The target is the phage gp6-like head-tail connector protein from Parasutterella.

Target sequence: MNERDSAAEVVTLEELKHHLRVEHDADDDLIQSFGLAAAEYAEHICDRQIVRRDDSLAVCDSISDVPASIKTWIKLYVTDLYERRSLTEGGEFKIRNYDHLLDRWIIYDRIKDHANS

Starting binder, a nanobody numbered sequentially along its chain: DVQLVESGGGLVQPGGSLRLSCAASGFTLSDNWMGWFRQAPGKEREFIGGIVLFRGTTYYAVSVKGRFTISRDNSKNTLYLQMNSLRPEDTAVYYCAALVPADRSSGTIKSYWGQGTLVTVSS

Modelled complex:
Amino acid sequence: MNERDSAAEVVTLEELKHHLRVEHDADDDLIQSFGLAAAEYAEHICDRQIVRRDDSLAVCDSISDVPASIKTWIKLYVTDLYERRSLTEGGEFKIRNYDHLLDRWIIYDRIKDHANS
Amino acid sequence: DVQLVESGGGLVQPGGSLRLSCAASGFTLSDNWMGWFRQAPGKEREFIGGIVLFRGTTYYAVSVKGRFTISRDNSKNTLYLQMNSLRPEDTAVYYCAALVPADRSSGTIKSYWGQGTLVTVSS
């Protein structure tokens, strides 16, 4: 199994296309690249692997156990990237406020949660 | 004042090779996504390949897989596209693009595109 490819498929191409309402195949490779980016960014935000590869603090052990809120976050993030893929000028856009979908899975300071409070 | 500037385009014979550069300024190559696209005359922009910058993982469109390679040089803040075994069908304006999260708390994503560099594959 290719570890790189396994980590990237937290939400499948089929699931992403269904969410995006894309029925053609012309953007399959682009959509998969966005899915990879979203999954790795979610891991970066949470400071842990989502599907366990070698992280004892991973969220879950298999793709079938990925929390629905993480899958929803990835779908929304990919939707924002995909809807902006055709912009021909540089610009800023604000994504919808869904980052709270990840909040309960974020690890702050992986060694400890408490400083002198 | 973020800019992406492509360079390295030109005329090349079928079967030849060319390396494109995408120099980024106004931000450092960061922990999200960059990619290469191309647009032939009269056609829509086509995705070629992308790189997830945090781990360096690359993904390629089927039409170029095995012929094109994406790489980066963080010290030069530059993304590269190595194109081998070029065909007349690869003739297009090539663009690099970046999608950069502003920070995790704001949810803002900034998108940037270069002006493009022309690649012509012709006898």

All structures and shifts in binding described here are computed predictions, unconfirmed by experiment.

Q: Can L to H at binder position 99 be regarded as beneficial for engaging the target?

A: No, it is predicted to be inconsequential. In CDR3, histidine rests against the target's F34 and L81 just as leucine does, which suggests that a polar ring is tolerated here. The starting design remains the running best.

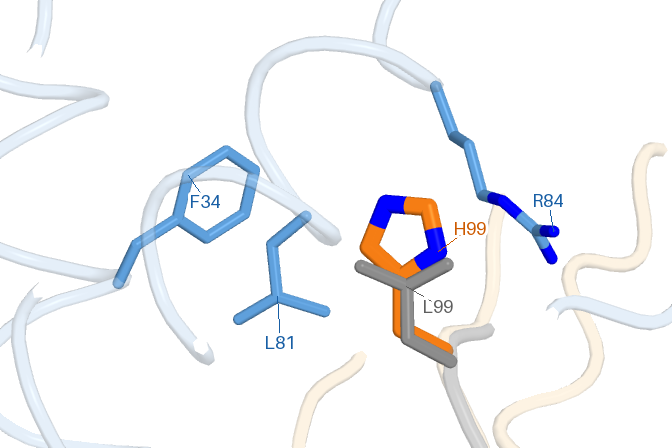
L to H at position 99, with the old side chain gray, the new one orange, and target F34, L81 and R84 blue. Dashes in these pictures mark polar contacts in a single prediction; only those that persist from model to model count as bonds in the text.

Q: Could you say whether the binder attaches better after W to Y at position 33 and L to D at position 99?

A: No, it is predicted to attach far less well. In CDR1, W33 lies against target L30, F34 and A37 and hydrogen-bonds to S33, while the binder's L99 meets target F34 and L81. The variant has no reliable placement. Burying a charged aspartate among hydrophobic residues could be costly, but this pair cannot separate the two changes.

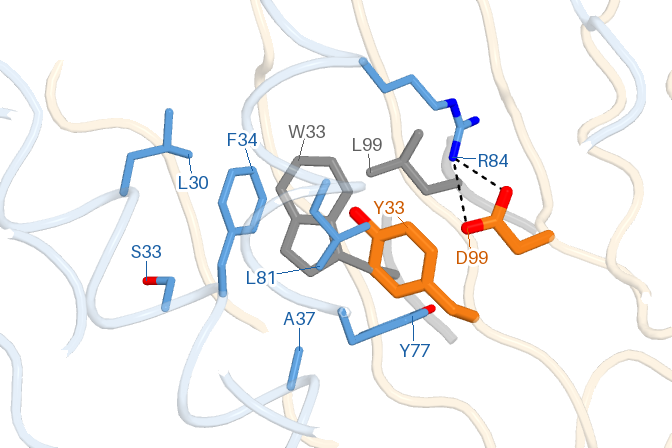
W to Y at position 33 and L to D at position 99, with target L30, F34, A37 and L81.

Q: Is binding better after G to I at position 107 and S to Q at position 111, or not?

A: Not better; predicted binding is about unchanged. Both CDR3 positions keep their backbone hydrogen bonds, to target I95 and G91 respectively. Isoleucine adds packing against target I95 and N97, and glutamine against L87 and F93. The contacts do not explain why this brings no gain.

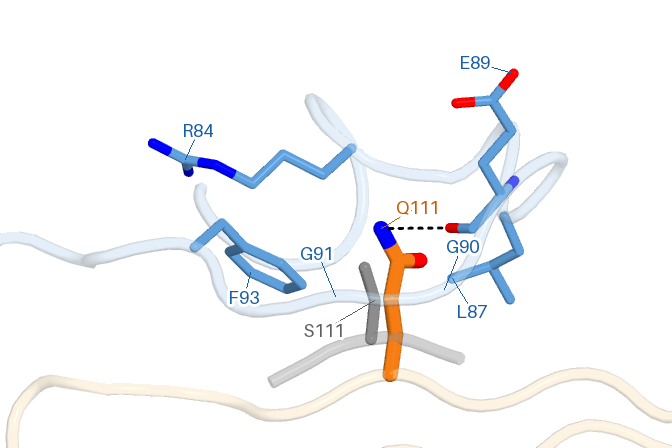
S to Q at position 111, with target L87, G91 and F93.

Q: F to H at position 54: keep or toss, binding-wise?

A: Either, as modelled binding hardly moves, and the running best retains F54. This CDR2 phenylalanine leans on target H44, whereas histidine finds no lasting partner. The binder's neighbouring L53 picks up target E40, which may offset the loss.

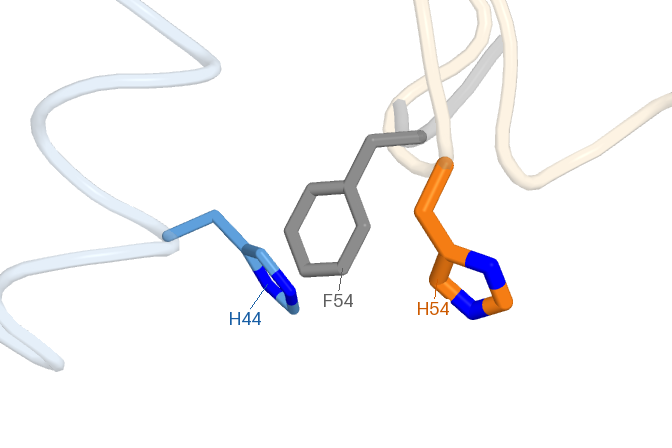
F to H at position 54, with target H44.

Q: Where does the variant with W to N at position 33 and K to H at position 110 stand relative to the running best?

A: Far behind in predicted binding. No dependable complex emerges, so only the old contacts offer clues. Small, polar asparagine probably cannot cover target L30, F34 and A37 as tryptophan does, though disturbing the contact between CDR3's K110 and target E92 may also matter.

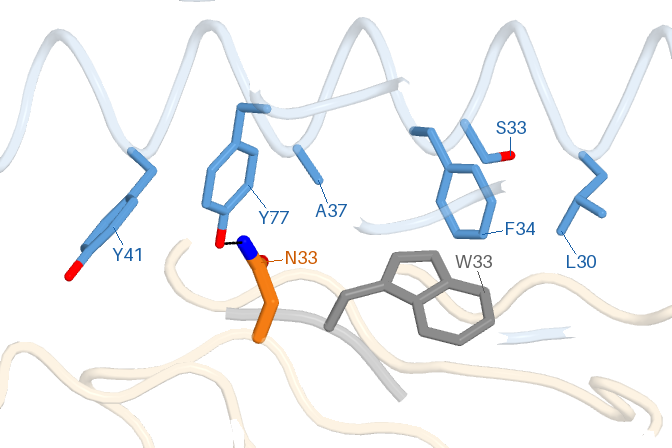
W to N at position 33, with target L30, S33, F34 and A37.

Q: Can Y to V at position 59 with R to P at position 104 be considered beneficial for binding?

A: No, the pair is computed to make little difference. In CDR2, valine keeps tyrosine's contacts with target D29 and S33 but gives up the packing and hydrogen bond with Q32. In CDR3, R104 only grazes target Y41 and D99, and proline makes no persistent contact. The lost interactions appear dispensable here.

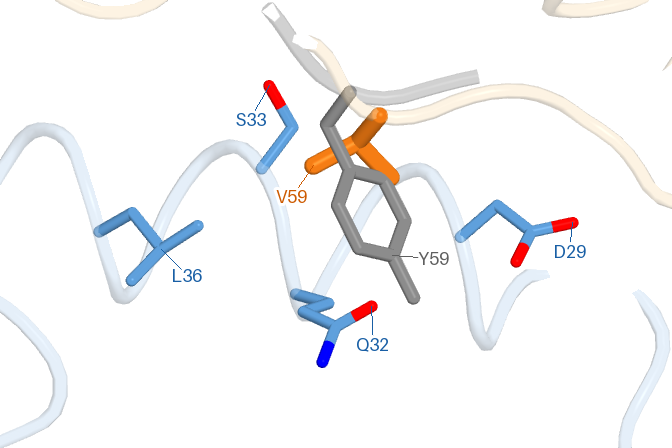
Y to V at position 59, with target D29, Q32 and S33.

Q: Does the binder attach better than before after W to M at position 33 and R to M at position 55?

A: No, it is expected to attach much less well, and its position on the target becomes uncertain. Methionine is hydrophobic but lacks the broad ring that W33 sets against target L30, F34 and A37. In CDR2, R55 lies against the target's acidic E40 and near its R53, so removing the charge could cost an attraction while easing a repulsion. Neither change can be blamed alone.

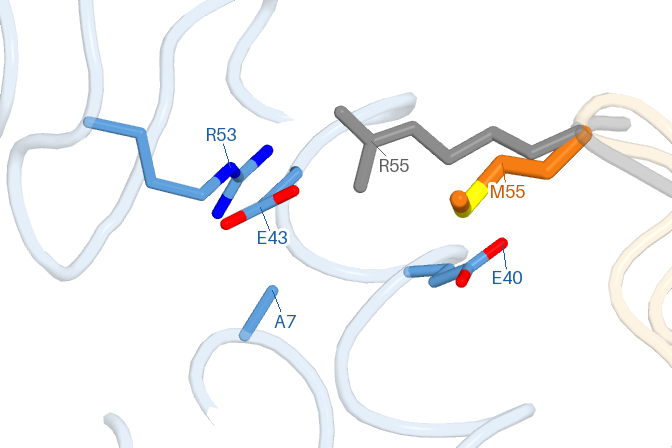
R to M at position 55, laid onto the earlier design's pose, with target E40, E43 and R53.

Q: Is binding better or not after W to N at position 33 and S to L at position 111?

A: It is predicted to be far worse, with no trustworthy bound arrangement. Leucine cannot make the side-chain hydrogen bond that S111 offers the backbone of target G91. However, the earlier glutamine variant does without that bond, so losing W33's hydrophobic packing is the likelier cause.

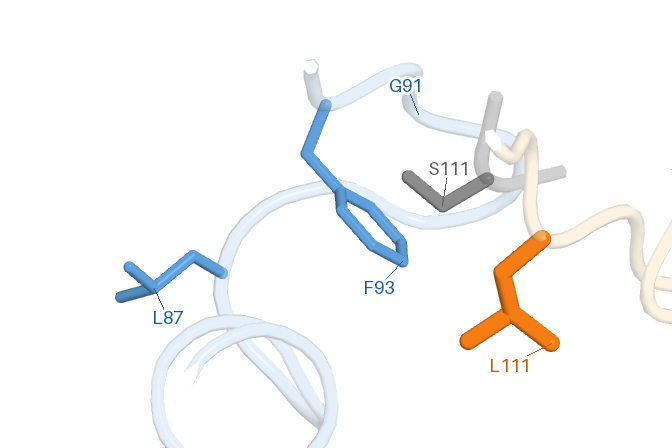
S to L at position 111, with target L87, G91 and F93.

Q: W to G at position 33, on its own: keep or toss?

A: Toss; predicted binding worsens sharply, and the binder cannot be placed with confidence. Glycine has no side chain to cover target L30, F34 and A37 or to reach S33. This single change shows that position 33 matters, probably because that stretch of target helix needs a sizeable ring against it.

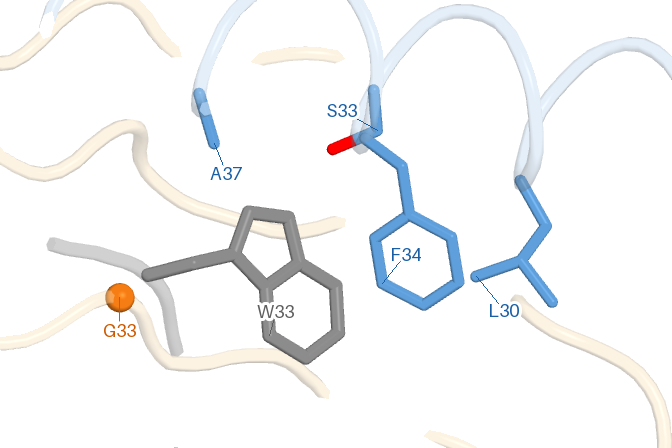
W to G at position 33, laid onto the earlier design's pose, with target L30, S33, F34 and A37.

Q: Would you please tell me where T to F at position 57 stands against the running best?

A: Far behind it in computed binding. In CDR2, threonine touches target L36 and hydrogen-bonds to E40. Phenylalanine lacks the hydroxyl and may be too bulky for the space, although there is no reliable structure of the variant to confirm crowding.

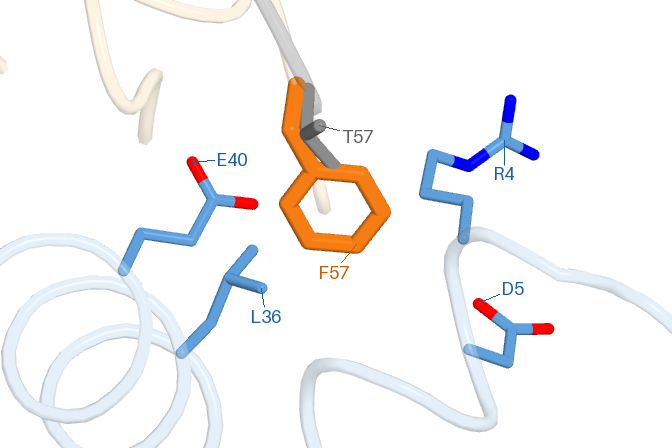
T to F at position 57, laid onto the earlier design's pose, with target L36 and E40.

Q: Can W to Y at position 33 with P to I at position 101 be regarded as beneficial?

A: Yes, the pair is predicted to benefit binding, and both changes enter the running best. Tyrosine preserves an aromatic ring, the hydrogen bond to target S33 and the contact with A37, while trading L30 and F34 for L87. At position 101 in CDR3, neither residue holds a steady contact, so the source of the gain is unclear. Since tyrosine is acceptable here, aspartate at position 99 now looks responsible for the earlier loss when those two were paired.

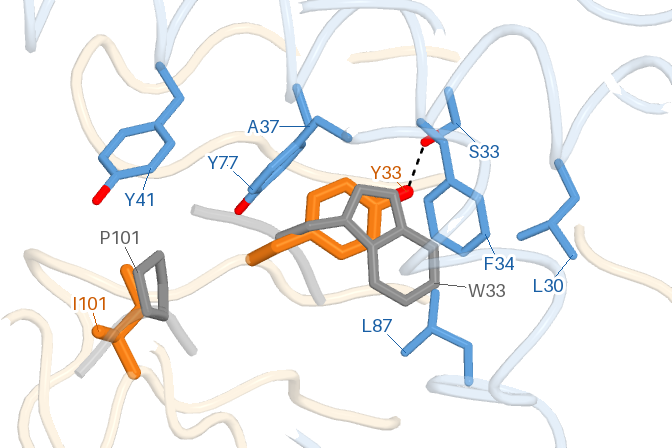
W to Y at position 33 and P to I at position 101, with target L30, S33, F34, A37 and L87.

Q: Could you say whether the binder attaches better after L to F at position 99?

A: Yes, it is predicted to attach far better, and this variant becomes the running best. Leucine, in the Y33 design, touches target L81, S86 and L87; phenylalanine reaches F34, L81, R84 and R85. The larger ring plausibly fills the hydrophobic space by F34 and L81 more completely.

The binder also shifts. Its I101 now meets target Y77, its T108 moves from target E92 to F93, and its G107 switches backbone pairing from target I95 to R96. Its I109 loses a backbone bond to target F93. Some of the gain may come from this rearrangement.

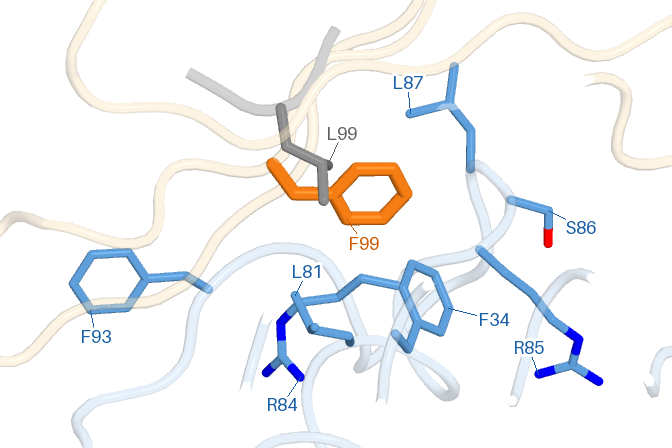
L to F at position 99, with target F34, L81, R84, R85 and L87.

Q: Is binding better after T to S at position 57 and K to Y at position 110, or not?

A: Not better; it is modelled as worse. Serine keeps the hydrogen bond to target E40 but, lacking threonine's methyl group, loses the packing on L36 and E40. Nearby, the binder's Y59 leaves target D29 and Q32 to bond with E40. At position 110, lysine's contact with target F93 gives way to a faint brush with G91. Either change could account for the decline.

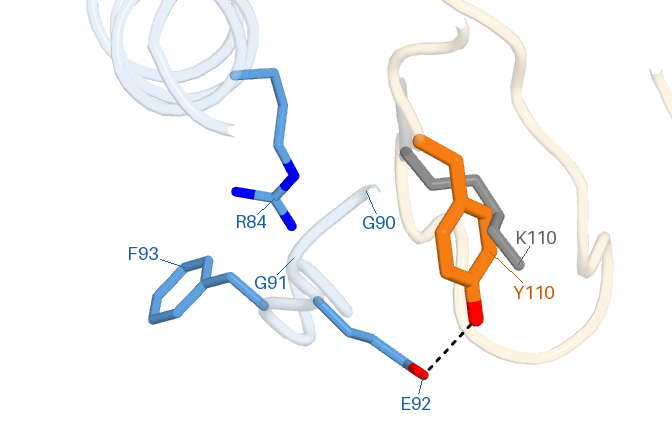
K to Y at position 110, with target G91, E92 and F93.

Q: S to G at position 105 with K to Y at position 110: keep or toss?

A: Either; predicted binding is about the same, and neither is carried forward. In CDR3, S105 has no stable partner, whereas glycine's backbone bonds to target R96. Tyrosine rests on target G90 in place of lysine's contact with F93, and neighbouring backbone bonds reshuffle. Unless glycine is compensating, this points to serine at position 57 as the previous variant's problem.

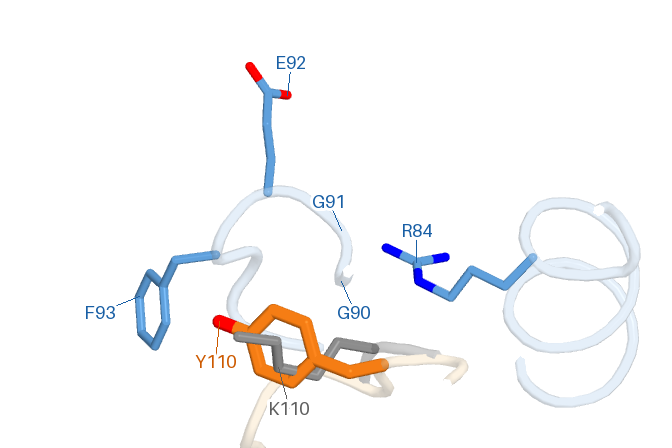
K to Y at position 110, with target G90, G91 and F93.

Q: Where does the variant with R to F at position 55 and F to L at position 99 stand relative to the running best?

A: Far behind in predicted binding, with no convincing placement. It gives up R55, which now forms a salt bridge with target E43 besides touching E40, and removes the ring that meets target F34 and L81. Restoring leucine undoes a large gain, yet the earlier design with Y33, I101 and L99 does settle on the target. That design differs from this one only at position 55, so replacing arginine appears harmful too.

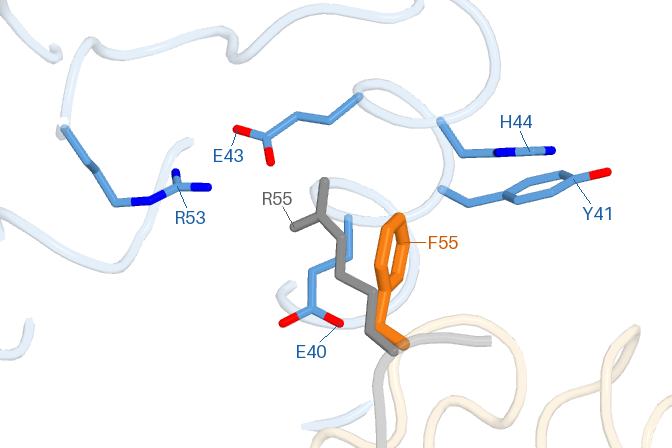
R to F at position 55, with target E40, E43 and R53.

Q: Can S to G at position 106 be counted as beneficial for engaging the target?

A: No, its computed effect is negligible, so serine stays. This CDR3 residue only skims target I95, and glycine skims I95 and R96. There seems to be little side-chain interaction to lose.

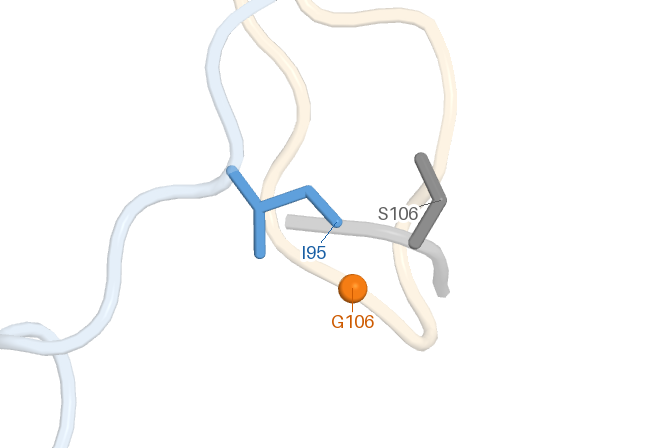
S to G at position 106, with target I95.

Q: Does the binder attach better after S to G at position 105 alone?

A: No, it is predicted to attach about as before, and the running best stands. Neither residue holds on to the target here. Glycine is therefore unlikely to have hidden a penalty from tyrosine at position 110, which strengthens the case against serine at position 57.

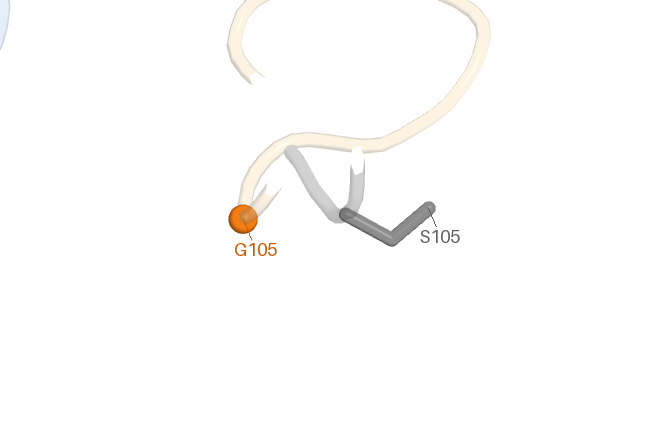
S to G at position 105, with no target residue close enough to be drawn.

The best design overall carries W to Y at position 33, L to F at position 99 and P to I at position 101, and is predicted to bind far better than the start.

Final sequence: DVQLVESGGGLVQPGGSLRLSCAASGFTLSDNYMGWFRQAPGKEREFIGGIVLFRGTTYYAVSVKGRFTISRDNSKNTLYLQMNSLRPEDTAVYYCAAFVIADRSSGTIKSYWGQGTLVTVSS

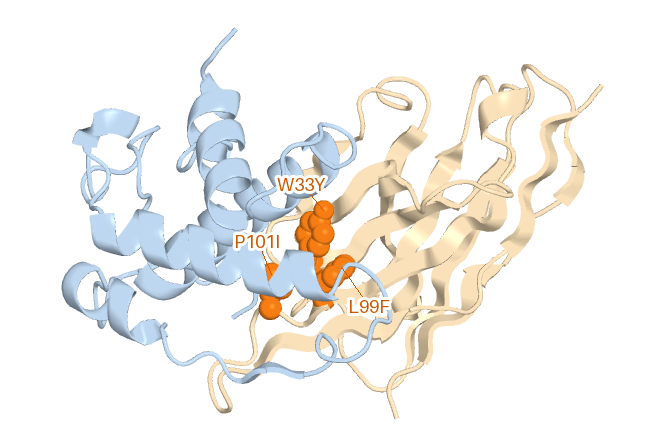
The whole final complex, with the target pale blue, the binder pale orange and the side chains that differ from the start as orange spheres.

For this target, the predictions favor aromatic residues at binder positions 33 and 99: tyrosine to bond with target S33 and cover F34 and A37, and phenylalanine to sit among target F34, L81, R84 and R85. In CDR2, they favor a compact threonine at position 57 against target L36 and E40, and arginine at position 55 beside the acidic E40 and E43. In CDR3, I101 and I109 supply hydrophobic contact with target Y77, and the backbone at positions 107 and 109 pairs with target R96 and K94, though no variant isolates these contributions.

Binder positions 54, 59, 104 to 107, 110 and 111 each accept a substitution with little predicted effect, several only tested in pairs. The predictions argue against small or non-aromatic residues at position 33 and a bulky ring at 57 or 55. More tentatively, they also disfavor a negative charge at position 99 and trimming position 57 to serine.